The target was a bacterial protein containing a CdiI immunity protein domain. Its site centred on an acidic loop and the helices beside it, and the binder was an antibody Fv. All structures and binding outcomes here were predicted by a model, not measured.

Target sequence: MTPVEIEDLRQFFGAYFHQDWCLDANEPDQIVQQYLSEGRSLKELTRLALLIEKYAELMDDDSALERALFSDLWCYYMPSADGLAAHAWLRHVASLLKATK

Starting Fv: VH: QVQLQQSGPGLVKPSQTLSLTCGISGDSGSITKVKANWLRQSPSRGLEWLGRTGYRSKWKNDYAVSMKSRITINPDTSRNQFSLQLNSVTPEDTAVYYCARRTYEVRSSSLSFKVVWGRGTLVTVSS VL: QSVLTQPPSASGTPGQRVTISCSGSSSNIERGGVNWYQQVPGKPPKLLIYYDSRRSSGVSDRFSGSKSGTSASLAISGLQSEDEADYYCEALDYSIKEAVFGGGTKLTVL

Here is the predicted structure of the unmutated complex.
């Protein structure tokens, strides 16, 4: 992926799943809803969903993908702590972004 | 420029309550847009995180496990302040107390993470 | 004791490179971003590095951060007398959900 694409992912994952994200919401889906509530255009949401899907396809291994969420995208949410595979969680987030109309 | 203004007494007797306040002033210093933290520093314990408060749709607090039974952090949106209360203090609570704010902002080309610390308040717990 | 382990002191001469280590565990450093702070005597801490290696605004490129496994490192190149300070690492500990700090490293510029 290009540096611009990675920075766009960081602006979502790093900014919303930041070190203190548990003060913003009890559940990760609520964080996504907060992002959605901030006046994003359909084009922005569709682009982000596609970037998330593209990023998830870079790695087959769920553990490697989860580690990359922290190391590359600065995401403090750990899907495995909730019993979720990282690929499944990312597909879920992308689906939430695409479901908004 | 954002500034943190700490206030509170510098001397507290054992078994009493330590109370400090931290006010936020400056161009972008709304308490509802930051994550507010209390910390302390002593020669014997170094830098310790005590707890935090933040607002998104409601106020939430997190406290260090070692402090939960004695600590309260209260936001005051009308004064743009947040406070620390630590009950039943002992001489081991003698430290420099800091408030700090963390801000996580998206800018057009990059993420902005900022931390601003207050100047510190020495609190001595002694008879 | 502090949850993260730093050496209590470090030293170097002007112009040299010095590194300060920060050892943690799989529940903190390995899983999340590491922040580094500089504290000059009599002043509050100042953020230098966040997300393991990203410099805060206005921080010299002489400061760099890195992480491998459960250990993080702060490097200071071209050492200067004003770099004499205390340095702290911080990480979120996932298992206790608290910010945890190293014990601090006093850097002396000889």
């Amino acid at each position: 992926m290009t540096p611009v694409e990675i920075e766009d992912l960081r602006q979502f994952f790093g900014a919303y799943f930041h070190q203190d994200w548990c003060l913003d919401a009890n559940e990760p889906d609520q964080i996504v809803q907060q992002y959605l509530s901030e006046g994003r255009s359909l084009k922005e949401l569709t682009r982000l969903a596609l970037l998330i899907e593209k990023y998830a396809e870079l790695m087959d291994d769920d553990s490697a993908l989860e580690r990359a969420l922290f190391s590359d995208l600065w995401c403090y949410y750990m899907p495995s702590a909730d019993g979720l595979a990282a690929h499944a969680w990312l597909r879920h987030v992308a689906s939430l972004l695409k479901a908004t109309k | 420029q954002v500034q943190l203004q700490q206030s509170g007494p510098g001397l507290v007797k054992p078994s009493q309550t330590l109370s400090l306040t931290c006010g936020i002033s400056g161009d972008s210093g709304s308490i509802t847009k930051v994550k507010a933290n209390w910390l302390r520093q002593s020669p014997s314990r170094g830098l310790e995180w005590l707890g935090r408060t933040g607002y998104r749709s409601k106020w939430k607090n997190d406290y260090a496990v070692s402090m939960k039974s004695r600590i309260t952090i209260n936001p005051d949106t009308s004064r743009n302040q947040f406070s620390l209360q630590l009950n039943s203090v002992t001489p081991e609570d003698t430290a420099v107390y800091y408030c700090a704010r963390r801000t996580y902002e998206v800018r057009s080309s990059s993420l902005s993470f900022k931390v601003v610390w207050g100047r510190g308040t020495l609190v001595t717990v002694s008879s | 004791q502090s949850v993260l382990t730093q050496p209590p002191s470090a030293s170097g001469t002007p112009g040299q490179r010095v590194t300060i280590s920060c050892s943690g565990s799989s529940s903190n450093i390995e899983r999340g971003g590491v922040n580094w702070y500089q504290q000059v005597p009599g002043k509050p801490p100042k953020l230098l590095i966040y997300y393991d290696s990203r410099r805060s605004s206005g921080v010299s490129d002489r400061f760099s951060g890195s992480k491998s496994g459960t250990s993080a490192s702060l490097a200071i190149s071209g050492l200067q007398s004003e770099d004499e300070a205390d340095y702290y690492c911080e990480a979120l500990d996932y298992s206790i959900k608290e910010a945890v700090f190293g014990g601090g490293t006093k850097l002396t510029v000889l």

Numbering is sequential along each chain. H: and L: mark the binder's heavy and light chains, and unprefixed residues belong to the target. Each mutant was built on and compared with the reference, the best design up to that point, initially the starting Fv.

## Mutant 1

The predicted outcome for H:R52Y was a large loss in binding. In CDR-H2, arginine had formed a salt bridge with Asp20. Tyrosine kept the Leu23 contact and hydrogen-bonded to Asp24 as the Fv repositioned, but this acidic patch apparently favoured a positive charge.

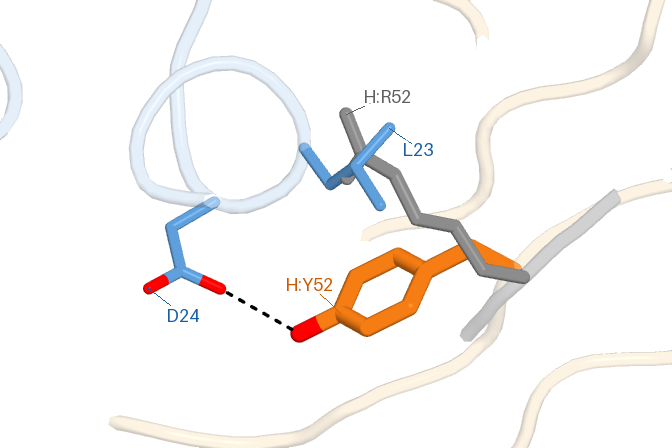
H:R52Y near Leu23 and Asp24, with the old side chain in gray (overlaid on the new pose), the new one in orange and target residues in blue. Here and below, any dashes link polar atoms that lie close in one sampled model; some don't hold up in repeat predictions, and the text doesn't count them.

## Mutant 2

H:K35M/R52M/Y104K gave a much worse predicted binder. H:Lys35 and H:Arg52 had paired with Asp24 and Asp20, and H:Tyr104 had hydrogen-bonded to Asp20. The mutant could not be placed reliably on the target, perhaps because methionine cannot compensate those carboxylates.

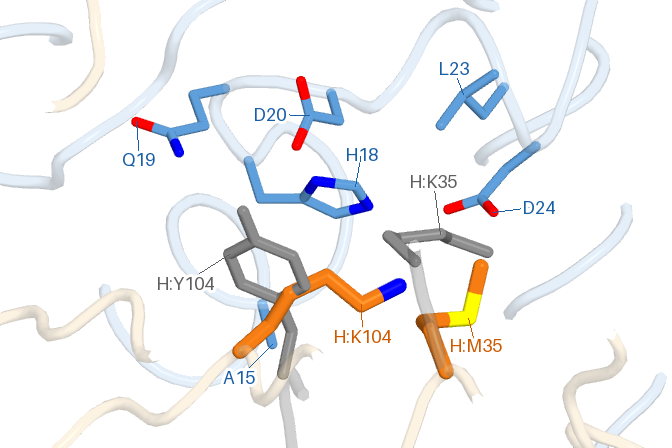
H:Y104K and H:K35M with His18, Asp20, Leu23 and Asp24.

## Mutant 3

For L:A99L, the short version was likely worse binding. This CDR-L3 position went from grazing Gln19 to grazing Asp20, and the Fv moved. Such faint contacts did not explain the loss.

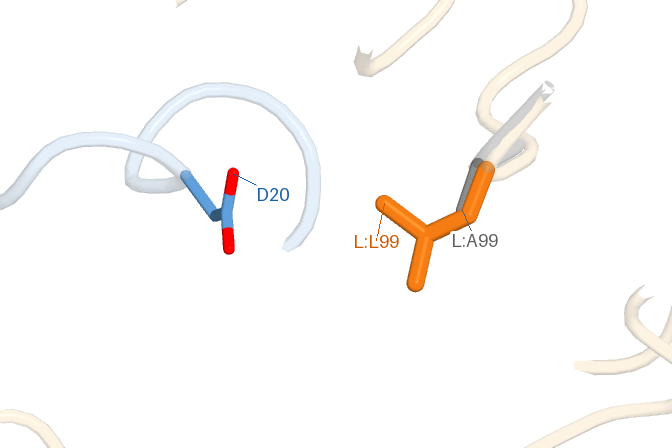
L:A99L beside Asp20.

## Mutant 4

The model suggested that H:R56N/L:R54E/L:L92I lowered affinity. H:Asn56 still touched Gln34 but lacked arginine's hydrogen bond to it and salt bridges to Asp24 and Glu38. L:Glu54 removed a like charge near Arg10 without forming a lasting contact, and L:Ile92 met Asp20 instead of Tyr76 in an altered pose. Their effects could not be separated.

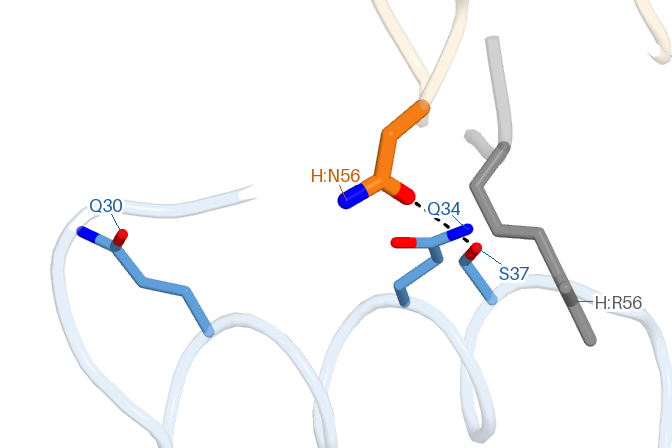
H:R56N with Gln30, Gln34 and Ser37.

## Mutant 5

Under H:R56Q/H:S110G/L:L92A, predicted binding was better, and this mutant became the reference. H:Gln56 gave up arginine's salt bridges but stayed against Gln34 and hydrogen-bonded to Glu38. H:Gly110, like the serine before it, only skimmed the target. L:Ala92 lay against Asp20 and Leu23, where leucine had met Tyr76. The Fv resettled, with H:Arg52 now pairing with Asp24. No single replacement could be credited.

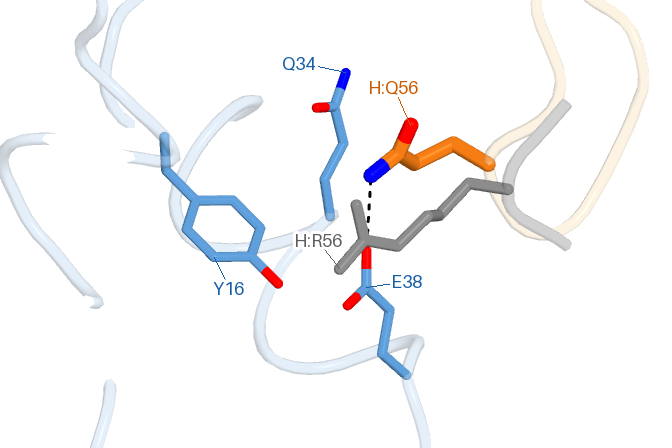
H:R56Q with Tyr16, Gln34 and Glu38.

## Mutant 6

The predicted outcome for H:K35R was a gain, and it was carried forward. This CDR-H1 position kept its salt bridge to Asp24, while H:Lys33 gained a hydrogen bond to Tyr16 and H:Gln56 traded Glu38 for the Asp24 backbone. Arginine's broader charged group may have organised this polar cluster better.

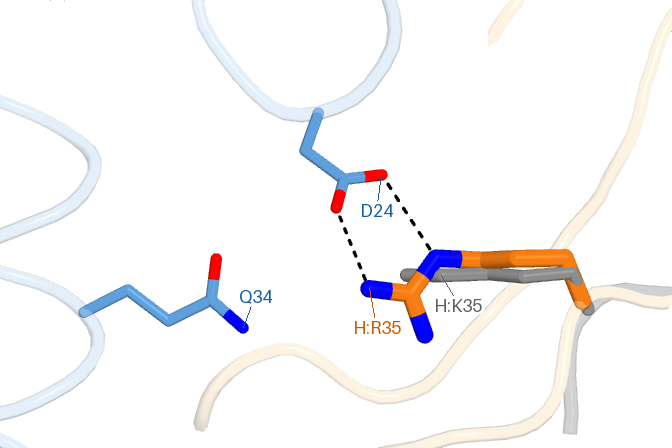
H:K35R with Asp24 and Gln34.

## Mutant 7

L:G33S/A92V/Y94R gave a worse predicted binder. L:Ser33 added hydrogen bonds to Gln19 and Tyr76, which glycine had only brushed, and L:Val92 added contact with Cys22. L:Arg94 remained against Trp21 and Cys22 but lost tyrosine's hydrogen bonds to Trp21 and the Tyr76 backbone. The added contacts evidently did not ensure a better fit.

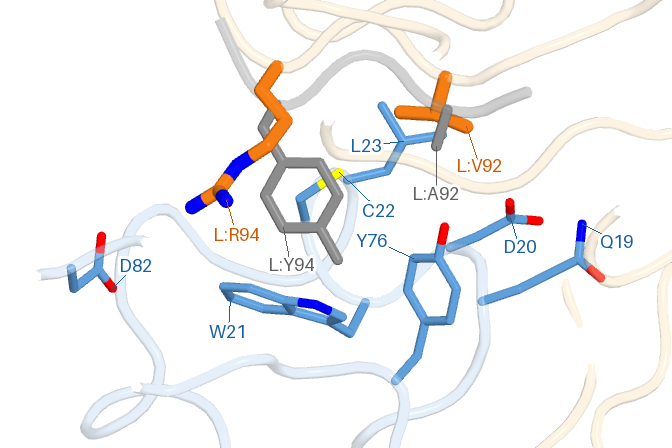
L:Y94R and L:A92V with Asp20, Trp21, Cys22, Leu23 and Tyr76.

## Mutant 8

For L:R54K, the short version was likely no change in binding. This CDR-L2 arginine had only grazed Trp74, and lysine made no persistent contact, suggesting a peripheral position.

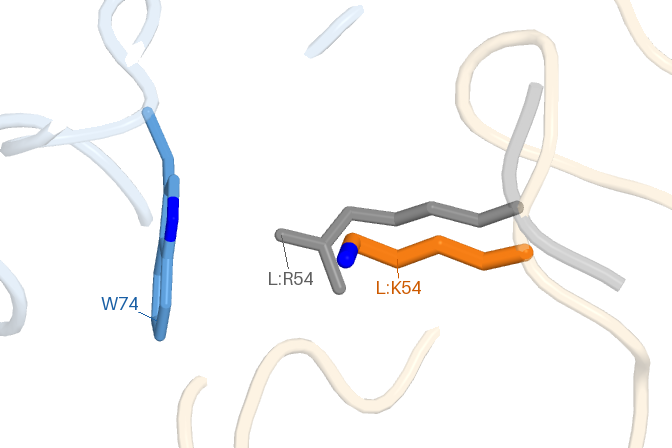
L:R54K near Trp74.

## Mutant 9

The model suggested that H:R52V/H:V106L/L:D93A left affinity far lower. H:Val52 lost arginine's Asp24 salt bridge and its hold on Leu23. In CDR-H3, H:Val106 had nestled among Arg10, Gln11, Gly14, Ala15 and Trp74, whereas leucine kept only Gln11 and Trp74. L:Ala93 stayed marginal. Either heavy-chain replacement could plausibly account for the loss.

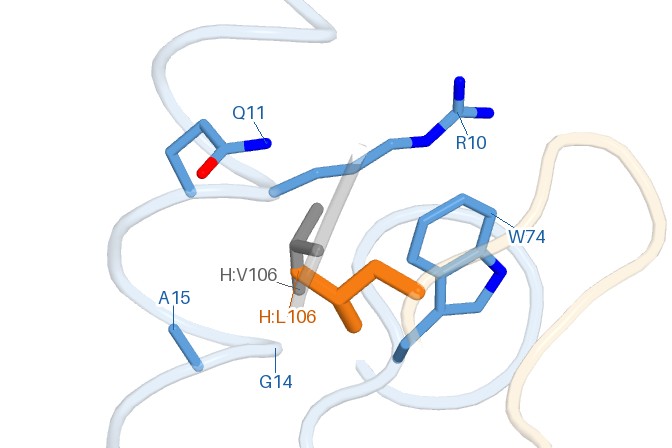
H:V106L with Arg10, Gln11, Gly14, Ala15 and Trp74.

## Mutant 10

Under L:Y94R alone, predicted binding was essentially unaffected. Arginine kept the Trp21 and Cys22 contacts and exchanged tyrosine's hydrogen bonds for salt bridges to Glu27 and Asp82, apparently an even trade. The loss in mutant 7 therefore probably involved L:G33S or L:A92V.

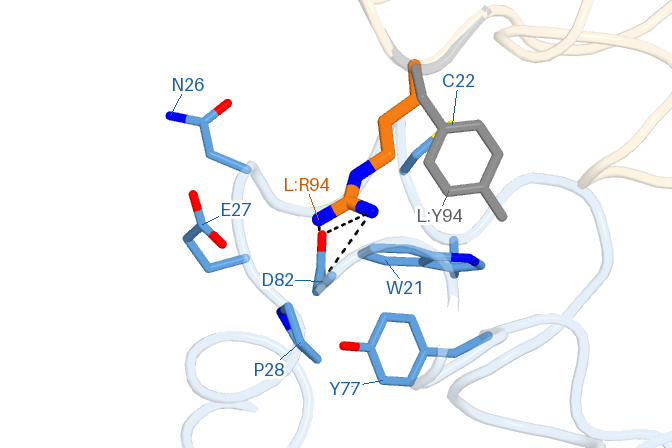
L:Y94R with Trp21, Cys22, Glu27 and Asp82.

## Mutant 11

The predicted outcome for H:R107K/L:A92I was a loss. H:Lys107 was as marginal as the arginine it replaced. L:Ile92 kept alanine's contact with Asp20 but not with Leu23, and hydrogen bonds from H:Lys33 and H:Gln56 disappeared. A branched side chain may have fitted poorly here, although it was never tested alone.

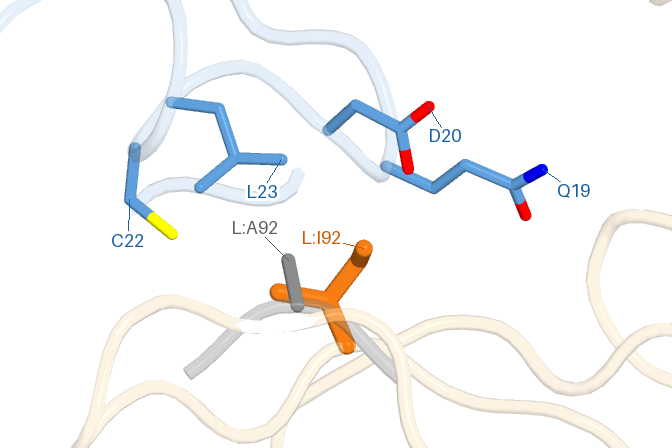
L:A92I with Gln19, Asp20, Cys22 and Leu23.

## Mutant 12

H:Y104H/L:A99L gave a better predicted binder, which became the reference. In CDR-H3, histidine preserved tyrosine's contacts with His18 and Asp20 and added a hydrogen bond to Gln19, plausibly because its compact polar ring suited the loop. L:Leu99 rested against Leu23, which alanine had scarcely reached. L:A99L had been unfavourable alone in the starting Fv, so either histidine drove the gain or leucine suited the newer context.

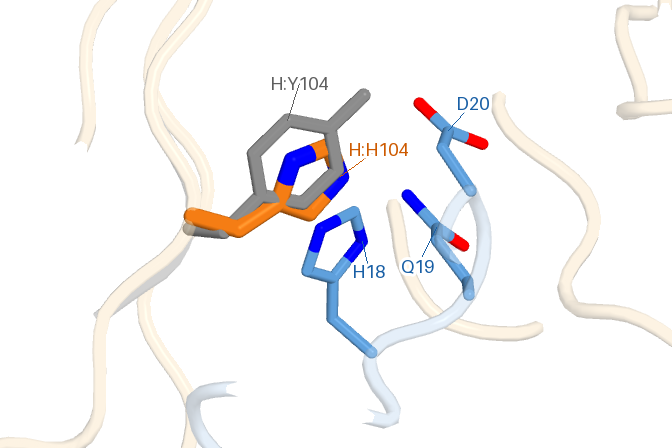
H:Y104H with His18, Gln19 and Asp20.

## Mutant 13

For L:G33H/Y94V, the short version was likely much worse binding. Unlike glycine, L:His33 hydrogen-bonded to Asp20 and the Gln19 backbone. L:Val94 kept Cys22 but lost tyrosine's contacts with Trp21 and the Gln19 backbone. Crowding in CDR-L1, lost cover over Trp21, or both may have been responsible.

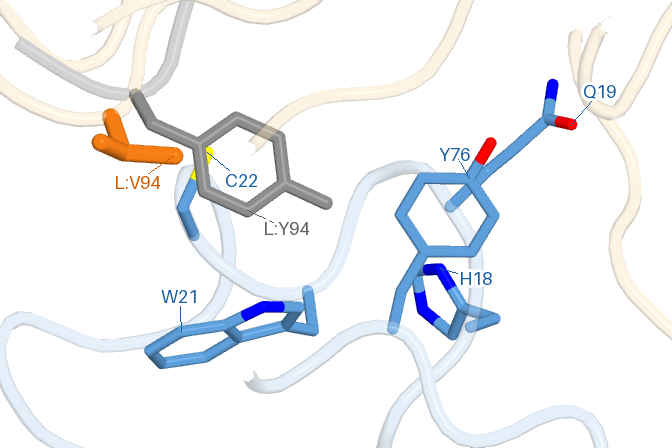
L:Y94V with Gln19, Trp21 and Cys22.

## Mutant 14

The model suggested that H:K58S/H:F113L/L:Y94R left affinity about where it was. The heavy-chain positions made little or no contact before or after. L:Arg94 again covered Trp21 and Cys22, exchanging a hydrogen bond to the Gln19 backbone for salt bridges to Glu27 and Asp82.

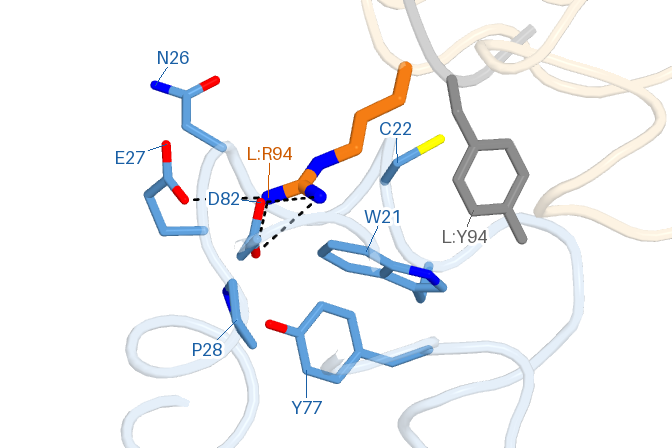
L:Y94R with Trp21, Cys22, Glu27 and Asp82.

## Mutant 15

Under H:K33L/L:N35G/L:E98Q, predicted binding was worse. H:Leu33 could not supply lysine's hydrogen bond to Tyr16, and L:Gly35 lacked asparagine's bond to Gln19. L:Gln98 remained marginal near Leu23. H:His104 also let go of Asp20, so a depleted polar network was a plausible cause.

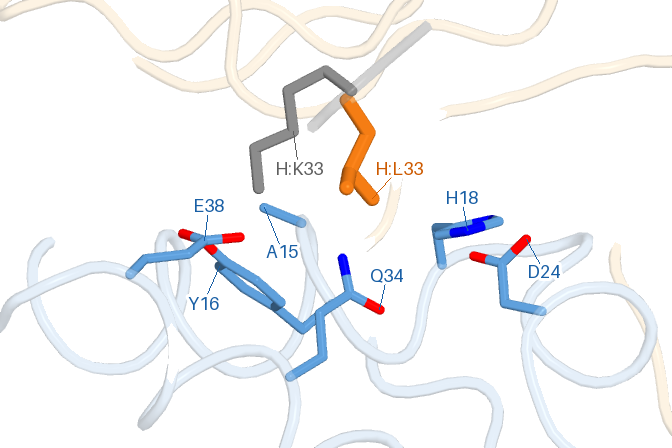
H:K33L with Ala15, Tyr16, His18 and Gln34.

## Mutant 16

The predicted outcome for L:R54K, now on the newer reference, was a wash. Only a glancing contact with Trp74 was lost.

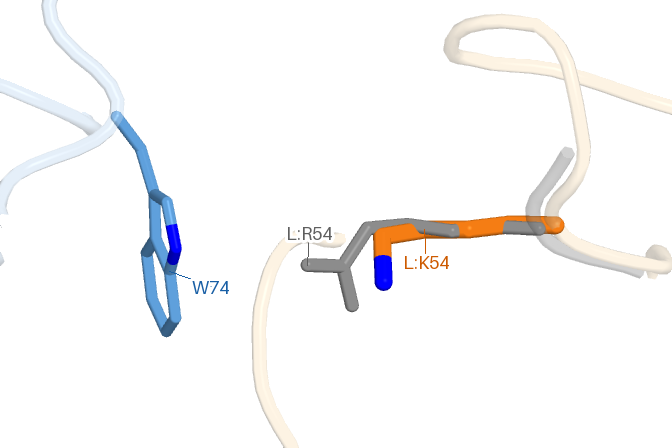
L:R54K near Trp74.

## Mutant 17

H:L111I/L:D93E gave a worse predicted binder. H:Ile111 touched Gln11 and Gly14 as well as leucine's partner Trp74, while L:Glu93 lost a faint contact with Cys22. H:Val106 lost its Arg10 contact and Gln11 hydrogen bond, and H:His104 its bond to Asp20, suggesting that CDR-H3 had been unsettled.

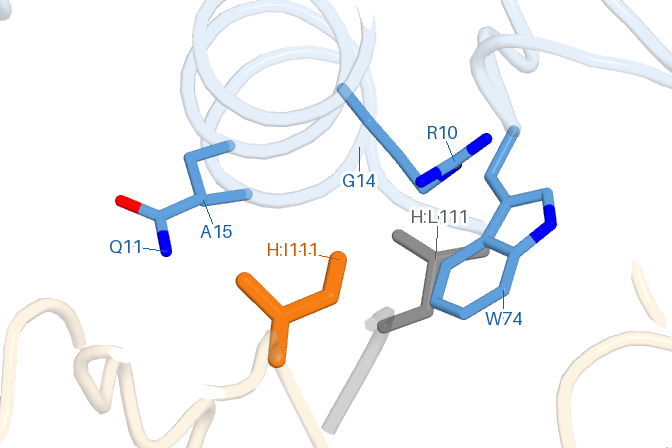
H:L111I with Arg10, Gln11, Gly14 and Trp74.

## Final design and target preferences

Mutant 12 was the best design, with far better predicted binding than the starting Fv. It carried H:K35R/R56Q/Y104H/S110G and L:L92A/A99L.

Final Fv: VH: QVQLQQSGPGLVKPSQTLSLTCGISGDSGSITKVRANWLRQSPSRGLEWLGRTGYQSKWKNDYAVSMKSRITINPDTSRNQFSLQLNSVTPEDTAVYYCARRTHEVRSSGLSFKVVWGRGTLVTVSS VL: QSVLTQPPSASGTPGQRVTISCSGSSSNIERGGVNWYQQVPGKPPKLLIYYDSRRSSGVSDRFSGSKSGTSASLAISGLQSEDEADYYCEAADYSIKELVFGGGTKLTVL

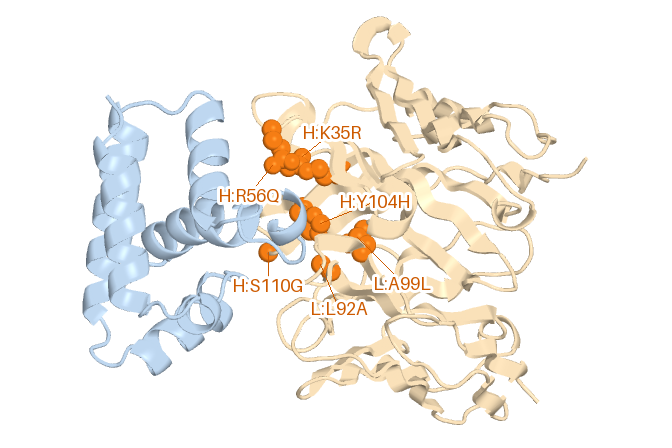
The final complex, with the target in pale blue, the binder in pale orange and side chains that differ from the start as orange spheres.

The predictions favoured positive charge facing the target's aspartates: H:Arg35 and H:Arg52 at Asp24, and H:Arg102, which was never varied, at Asp20. Around these, the best design placed hydrogen-bonding side chains: H:His104 at Gln19 and Asp20, L:Asn35 at Gln19, H:Lys33 at Tyr16 and H:Gln56 at Gln34. Nonpolar contacts came from H:Val106 against the Arg10 to Ala15 stretch of helix, H:Leu111 at Trp74, and H:Trp49 and L:Leu99 at Leu23. Trp21 and Cys22 accepted a long side chain, either L:Tyr94 or L:Arg94.

The clearest change to avoid was replacing H:Arg52 with an uncharged residue, which always accompanied a large predicted loss. On the weaker evidence of combined replacements, the predictions also favoured keeping L:Gly33 and L:Ala92 small, preserving the bonds to Tyr16 and Gln19, and leaving the shapes of H:Val106 and H:Leu111 unchanged.